# Recognition of a DUF424 domain-containing protein by a nanobody

The target is a DUF424 domain-containing protein, and the binder is a nanobody (VHH).

Target sequence: MFWCKIFSAKGQVVVAICDKNLLGKKIGKNPTIVIRKDFYGGELIDDNKALEMMKRSNICNLMGKNIVNIAIQKKFITKENIIFIDEIPHAQFIK

Starting design: EVQVVESGGGLVQPGGSLRLSCAASGFTFTGYKMNWAWYRQAPGNQHERVAIIYTTGETLYPDSVKGRFTISRDNAKNTGYLQMNSLKSEDTAVYYCARIVVFLFSPDFKFYWGQGTQVTVSS

Folding the sequences together gives this model.
Amino acid sequence: MFWCKIFSAKGQVVVAICDKNLLGKKIGKNPTIVIRKDFYGGELIDDNKALEMMKRSNICNLMGKNIVNIAIQKKFITKENIIFIDEIPHAQFIK
Amino acid sequence: EVQVVESGGGLVQPGGSLRLSCAASGFTFTGYKMNWAWYRQAPGNQHERVAIIYTTGETLYPDSVKGRFTISRDNAKNTGYLQMNSLKSEDTAVYYCARIVVFLFSPDFKFYWGQGTQVTVSS
């Protein structure tokens, strides 16, 4: 299960997805950042819907090991795209 | 003012090579993810992305050009490149570079496009 929020901006579909357990957590050092509800906290979705949303997106922002693994498995990104914030993987892709 | 300018297009025979360059200037923001991409458009078709290099260094190519095209960059010169080898007639298109800014925790984004450079592959 994942939190997913959809934005439409400048004719592009931006999708933000994070693992369910990450919403609201503070991560990182210098600076500390929050996994914000107003960016990721839309609808709870399952794996199939998350894949559908990634396919529809023009720009996709992913936070968490589970959602990042799905994106790698479906070849939206490779592991070289991943950055880690307090061991939490983050990736973005552009279509 | 941000400027993105392509160069290196032209006429080439099938099997030939071209190297496209893209120079960007006027950026005042450096703290976010900045990416290079190359797109092409043939008459009657939608834009097709043929290469991207992410700020992380990851490169991706569609199957139509994989193994023939190579994207690269010189961060010190704020310049992106596309090496195109083994060119085919179906590669004929206007090629556009894009300097793409995405933000870590915002839905905002910026695409800065060049004006395009014509690549024609014809015998």

Nothing here is measured: the structures are modelled, and each mutation's effect is inferred from its predicted interface. Numbering runs sequentially along each chain and follows no antibody scheme.

In the starting design, CDR3 lays Phe105, Pro107 and Phe109 across a largely hydrophobic surface that includes target Phe7, Val14, Phe39 and Ile59. Residues from all three CDRs gather around target Ile94, on a strand, while CDR2 also meets the polar target residues Thr78, Glu80 and Asn81. Each round mutates the parent sequence, meaning the best design so far.

## Round 1: E58N+S106L

E58N+S106L ranks lower than the start. In the parent, Glu58 of CDR2 hydrogen-bonds to target Thr78 and Asn81, and Ser106 of CDR3 grazes target Phe39. The variant cannot be placed reliably, so its contacts offer no explanation.

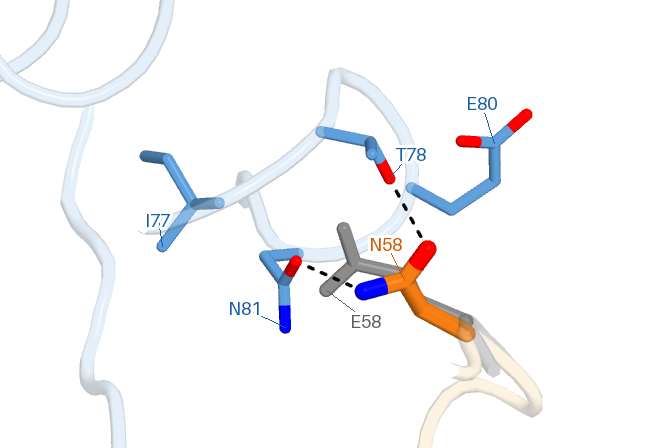
E58N beside target Ile77, Thr78, Glu80 and Asn81, with the old side chain gray, the new one orange and target residues blue. Dashes in these pictures mark polar contacts in a single prediction; a bond that most other predictions lack is treated as absent in the text.

## Round 2: V102T

With V102T, predicted affinity is far higher, and the variant becomes the parent sequence. In CDR3, valine rests against target Ile59 and Ile94, whereas threonine contacts target Gln92 and hydrogen-bonds to it. A hydroxyl on a side chain of similar size probably suits this amide, even though binder Lys33 loses its own bond to it and Leu104 loses a backbone bond to target Asn61.

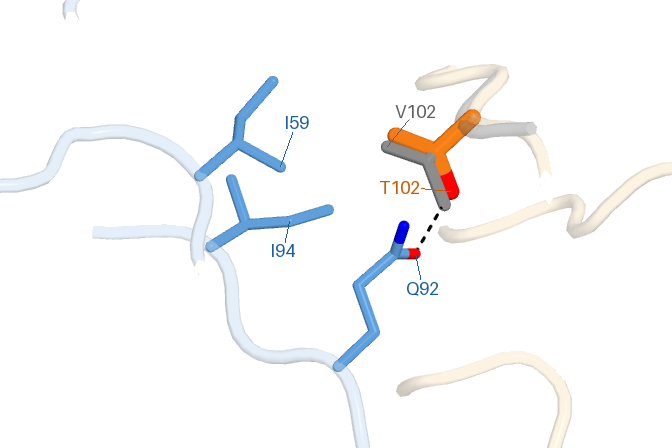
V102T with target Ile59, Gln92 and Ile94.

## Round 3: L60Q

L60Q ranks higher and is carried forward. The CDR2 leucine only brushes target Phe76 and Thr78. Glutamine hydrogen-bonds to the backbone of target Phe76, suggesting that this loop offers more to a polar group than to a hydrocarbon.

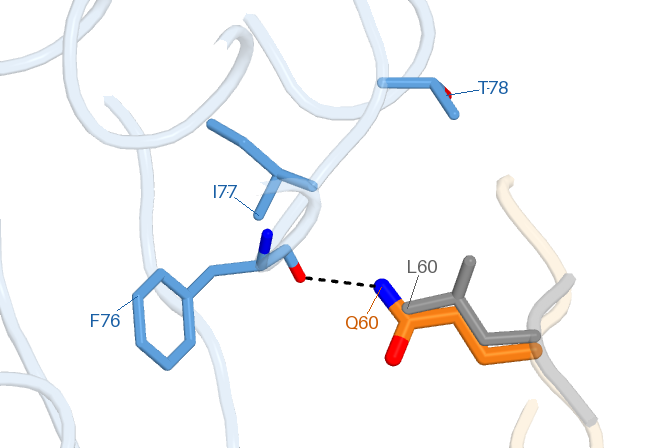
L60Q beside target Phe76, Ile77 and Thr78.

## Round 4: F105L+F109D

F105L+F109D is a far poorer predicted binder. In the parent, Phe105 lies against target Ile33, Phe39, Tyr40 and Met63, and Phe109 against target Ala9, Lys10, Gln12, Val14 and Ile59. The variant's placement is uncertain. Losing both rings and bringing a charge to a mostly nonpolar patch are plausible costs, but they cannot be separated.

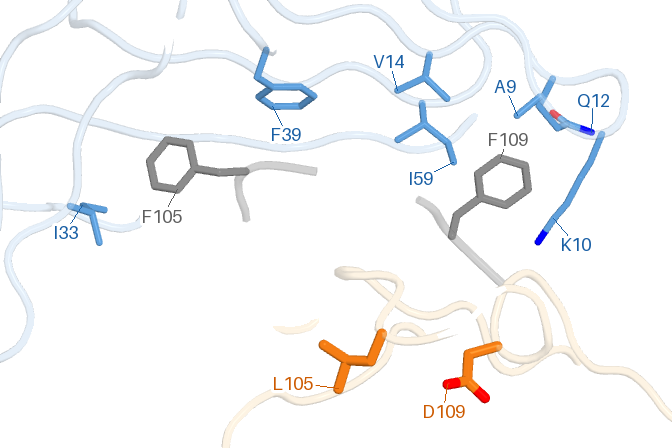
F105L+F109D laid onto the parent's pose, near target Ala9, Val14, Ile33, Phe39 and Ile59.

## Round 5: T56H

T56H lowers predicted affinity. Histidine keeps this CDR2 position's hydrogen bond to the backbone of target Glu80 but loses threonine's packing against target Asn81 and Ile83. Nearby binder Glu58 also sheds contacts, so the ring may unsettle the loop's fit.

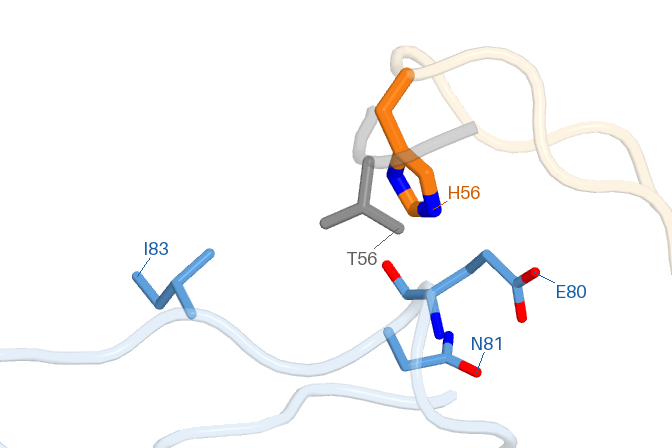
T56H with target Glu80, Asn81 and Ile83.

## Round 6: L104Y

L104Y ranks far worse. Leucine in CDR3 sits against target His90; tyrosine meets target Ile83 instead, and binder Thr56 loses its contact with that isoleucine. The long, rigid side chain may be unable to occupy leucine's place.

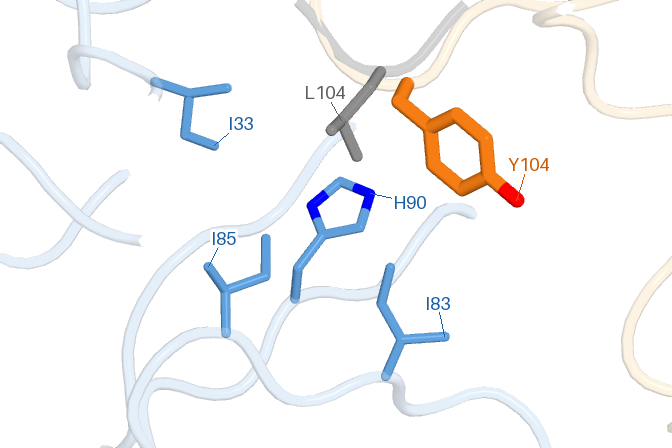
L104Y among target Ile33, Ile83, Ile85 and His90.

## Round 7: E58A+K110H

E58A+K110H is a better predicted binder and becomes the parent sequence. Ala58 gives up glutamate's hydrogen bonds but still touches target Glu80 and Asn81. In CDR3, His110 hydrogen-bonds to target Lys10, where lysine had placed a like charge. Relief of that repulsion may help, as may removing an acid near target Glu80, but neither mutation is tested alone.

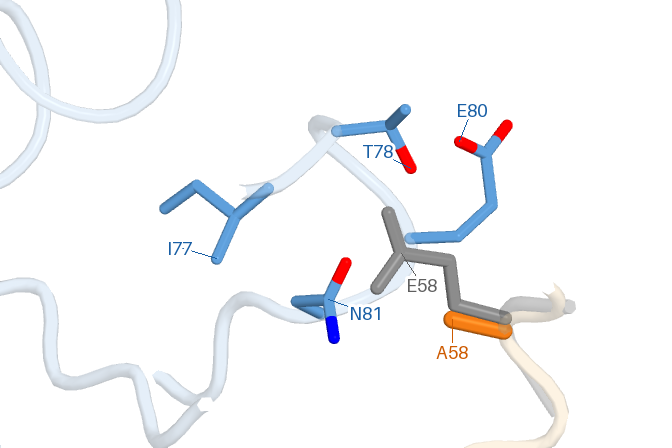
E58A beside target Ile77, Thr78, Glu80 and Asn81.

## Round 8: F109V

F109V ranks lower. Of phenylalanine's broad contacts, valine retains only target Ile59. The backbone hydrogen bond to target Lys10 disappears, along with binder Asp108's salt bridge to it. This patch appears to need reach as well as hydrophobicity.

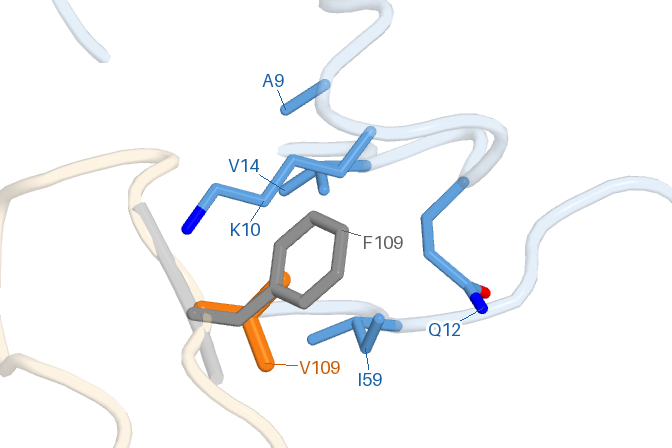
F109V with target Ala9, Lys10, Gln12, Val14 and Ile59.

## Round 9: I52M

I52M leaves predicted affinity about the same, and the parent stands. Both side chains pack from CDR2 against target Ile94, a contact that seems to accept either hydrophobic shape.

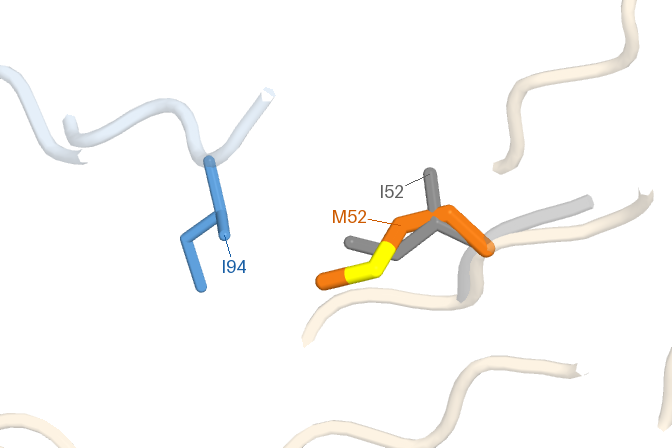
I52M beside target Ile94.

## Round 10: F111I

F111I ranks about level with the parent and is not kept. The CDR3 phenylalanine skims target Ile59 and Ile94, while isoleucine meets target Gln12. Gains and losses elsewhere in CDR3 may roughly cancel.

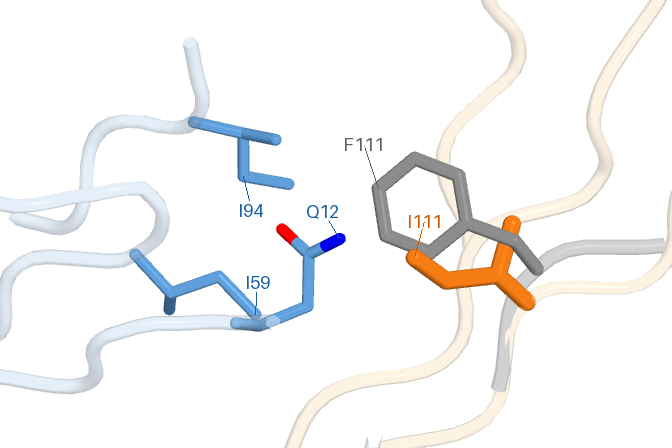
F111I with target Gln12, Ile59 and Ile94.

## Round 11: T55Y+F103K

T55Y+F103K raises predicted affinity, and both mutations are kept. In CDR2, Thr55 has no persistent contact, whereas Tyr55 reaches target Ile83. In CDR3, Lys103 preserves phenylalanine's backbone hydrogen bond to target Gln92. Framework Tyr39 gains a bond to the backbone of target Lys95, although binder Asp108 loses its salt bridge. The added ring packing is a plausible contributor, but this round does not isolate it.

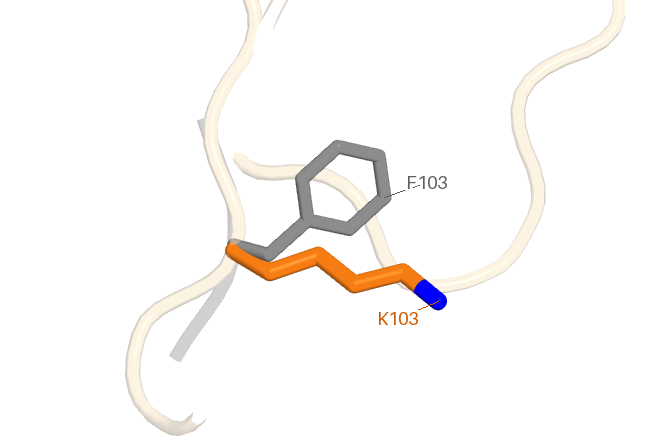
F103K, with no target residue close enough to draw.

## Round 12: T30S+K103P

T30S+K103P ranks worse. Position 30 in CDR1 makes no lasting contact with either side chain. Pro103 loses the backbone bond to target Gln92 and only grazes it and target Asn61. Proline lacks an amide hydrogen and constrains the loop, making it the likelier cause.

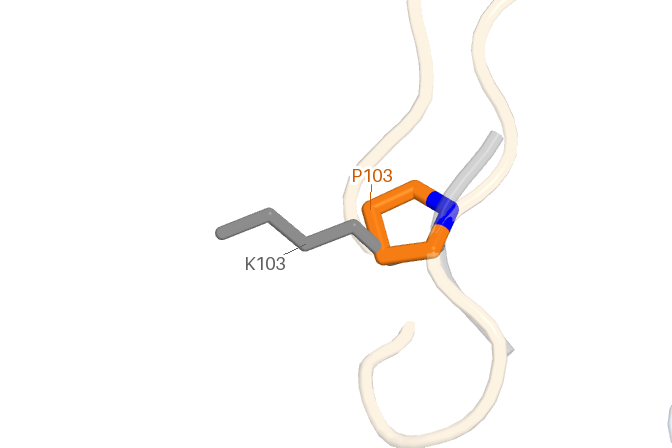
K103P, with no target residue within drawing range.

## Round 13: Y55V+T59K

Y55V+T59K is a poorer predicted binder. Val55 loses tyrosine's contact with target Ile83, while CDR2 position 59 has no steady partner before or after. This fits a need for reach at position 55, although the added lysine could also matter.

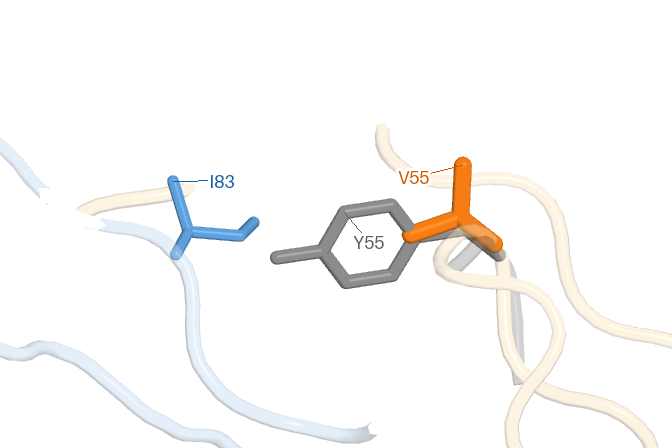
Y55V near target Ile83.

## Round 14: A58R+T102Y

For A58R+T102Y, predicted affinity is far lower. Arg58 keeps alanine's contact with target Glu80 but loses Asn81. Tyr102 lies against target Gln92 and Ile94 without threonine's hydrogen bond. Binder Thr56 and Lys103 also lose hydrogen bonds, suggesting that one or both bulky replacements displace their neighbours.

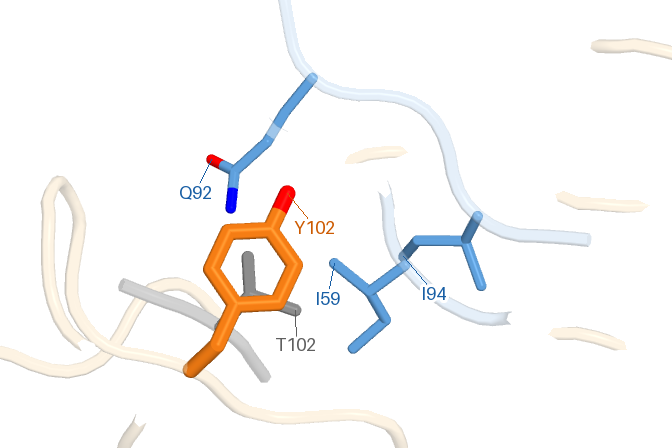
T102Y with target Ile59, Gln92 and Ile94.

## Round 15: I100M+S106V

I100M+S106V makes little difference to the ranking, so the parent remains. In CDR3, Met100 covers target Ile94 as isoleucine does, and Val106, like serine, makes only glancing contact with target Phe39.

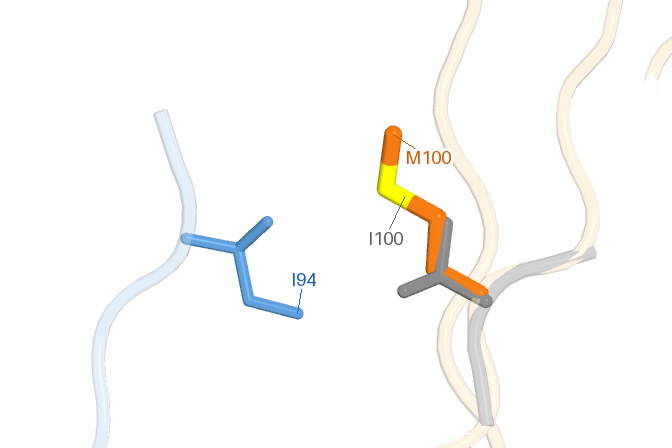
I100M beside target Ile94.

## Round 16: L104W

L104W ranks lower. Tryptophan keeps leucine's contact with target His90 but exchanges target Gln92 for Ile83, and binder Lys103 loses its backbone bond. As with tyrosine, an aromatic ring seems to fit less well than leucine's branched chain.

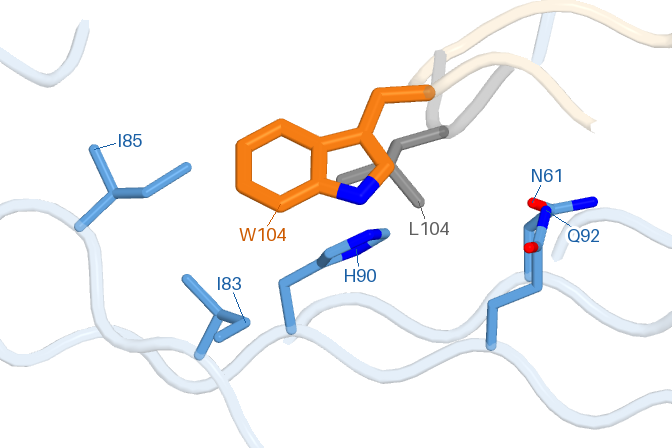
L104W among target Asn61, Ile83, Ile85, His90 and Gln92.

## Round 17: T56A+Q60Y

T56A+Q60Y has lower predicted affinity. Thr56 and Gln60 hydrogen-bond to the target backbone at Glu80 and Phe76, respectively, and neither replacement holds a steady contact. Either lost bond could account for the decline.

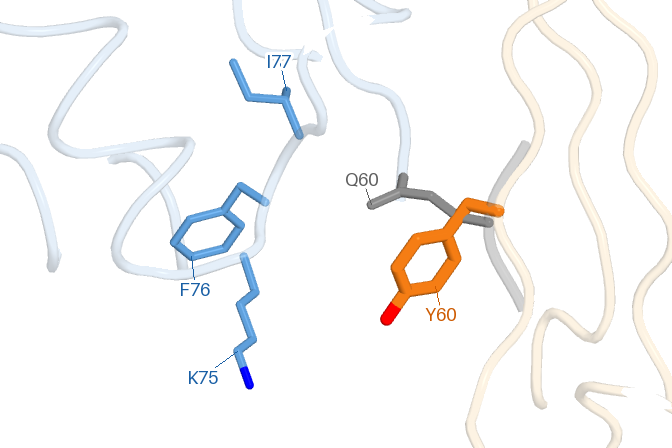
Q60Y near target Lys75, Phe76 and Ile77.

## Round 18: L104H+S106Y

L104H+S106Y ranks far worse. His104 retains leucine's packing against target His90 and Gln92 and adds a hydrogen bond to the former. Tyr106 rests on target Arg36, which serine only brushes. These contacts do not explain the drop, although it agrees with the other ring substitutions at position 104.

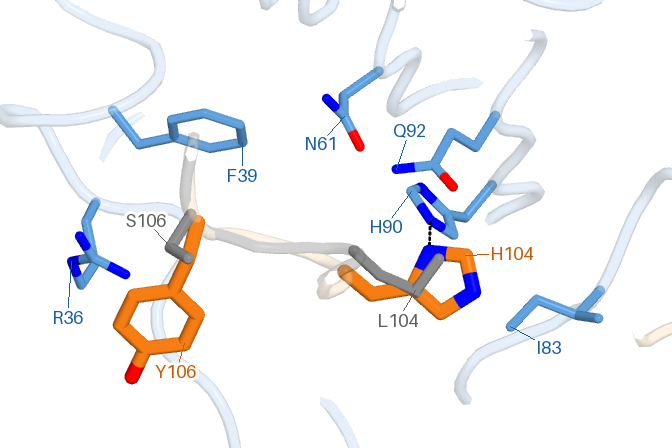
L104H+S106Y with target Arg36, Phe39, His90 and Gln92.

## Round 19: Y54F

Y54F is about as good a predicted binder as the parent and is not adopted. The CDR2 ring still lies on target Phe93 and Ile94, but it loses contact with target Asn81 and the hydrogen bond to the Ile94 backbone. The hydroxyl therefore appears dispensable.

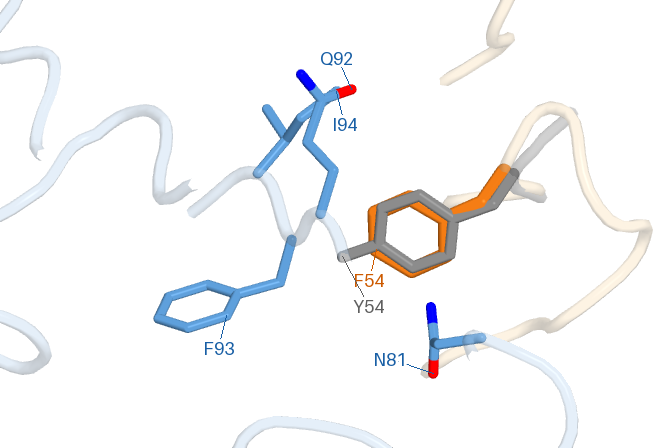
Y54F with target Asn81, Gln92, Phe93 and Ile94.

## The resulting design

The best design of the series carries T55Y+E58A+L60Q+V102T+F103K+K110H. It ranks far higher than the start, and its interface is predicted with confidence.

Final sequence: EVQVVESGGGLVQPGGSLRLSCAASGFTFTGYKMNWAWYRQAPGNQHERVAIIYYTGATQYPDSVKGRFTISRDNAKNTGYLQMNSLKSEDTAVYYCARIVTKLFSPDFHFYWGQGTQVTVSS

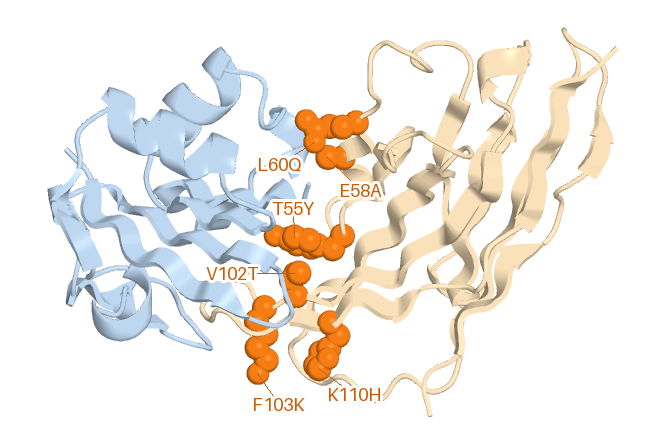
The whole final complex, with the target pale blue, the binder pale orange and side chains that differ from the start as orange spheres.

## What this target wants from a binder

The predictions favor a CDR3 with well-fitted hydrophobic side chains: Leu104 against target His90, Phe109 spanning the patch around target Val14 and Ile59, and probably Phe105 against target Ile33 and Met63. Around target Ile94, binder positions 52, 54 and 100 tolerate conservative nonpolar replacements.

They also favor specific polar contacts: a small hydroxyl-bearing residue at binder position 102 for target Gln92, an available backbone amide at 103, and Thr56 and Gln60 to bond with the target backbone. Binder Tyr55, Ala58, Lys103 and His110 are supported only by paired mutations.

The modelled results argue against aromatic rings at binder position 104, a small residue at 109 and histidine at 56. With less certainty, because these mutations come in pairs, they also disfavor proline at 103, bulky residues at 58 or 102, and a positive charge facing target Lys10.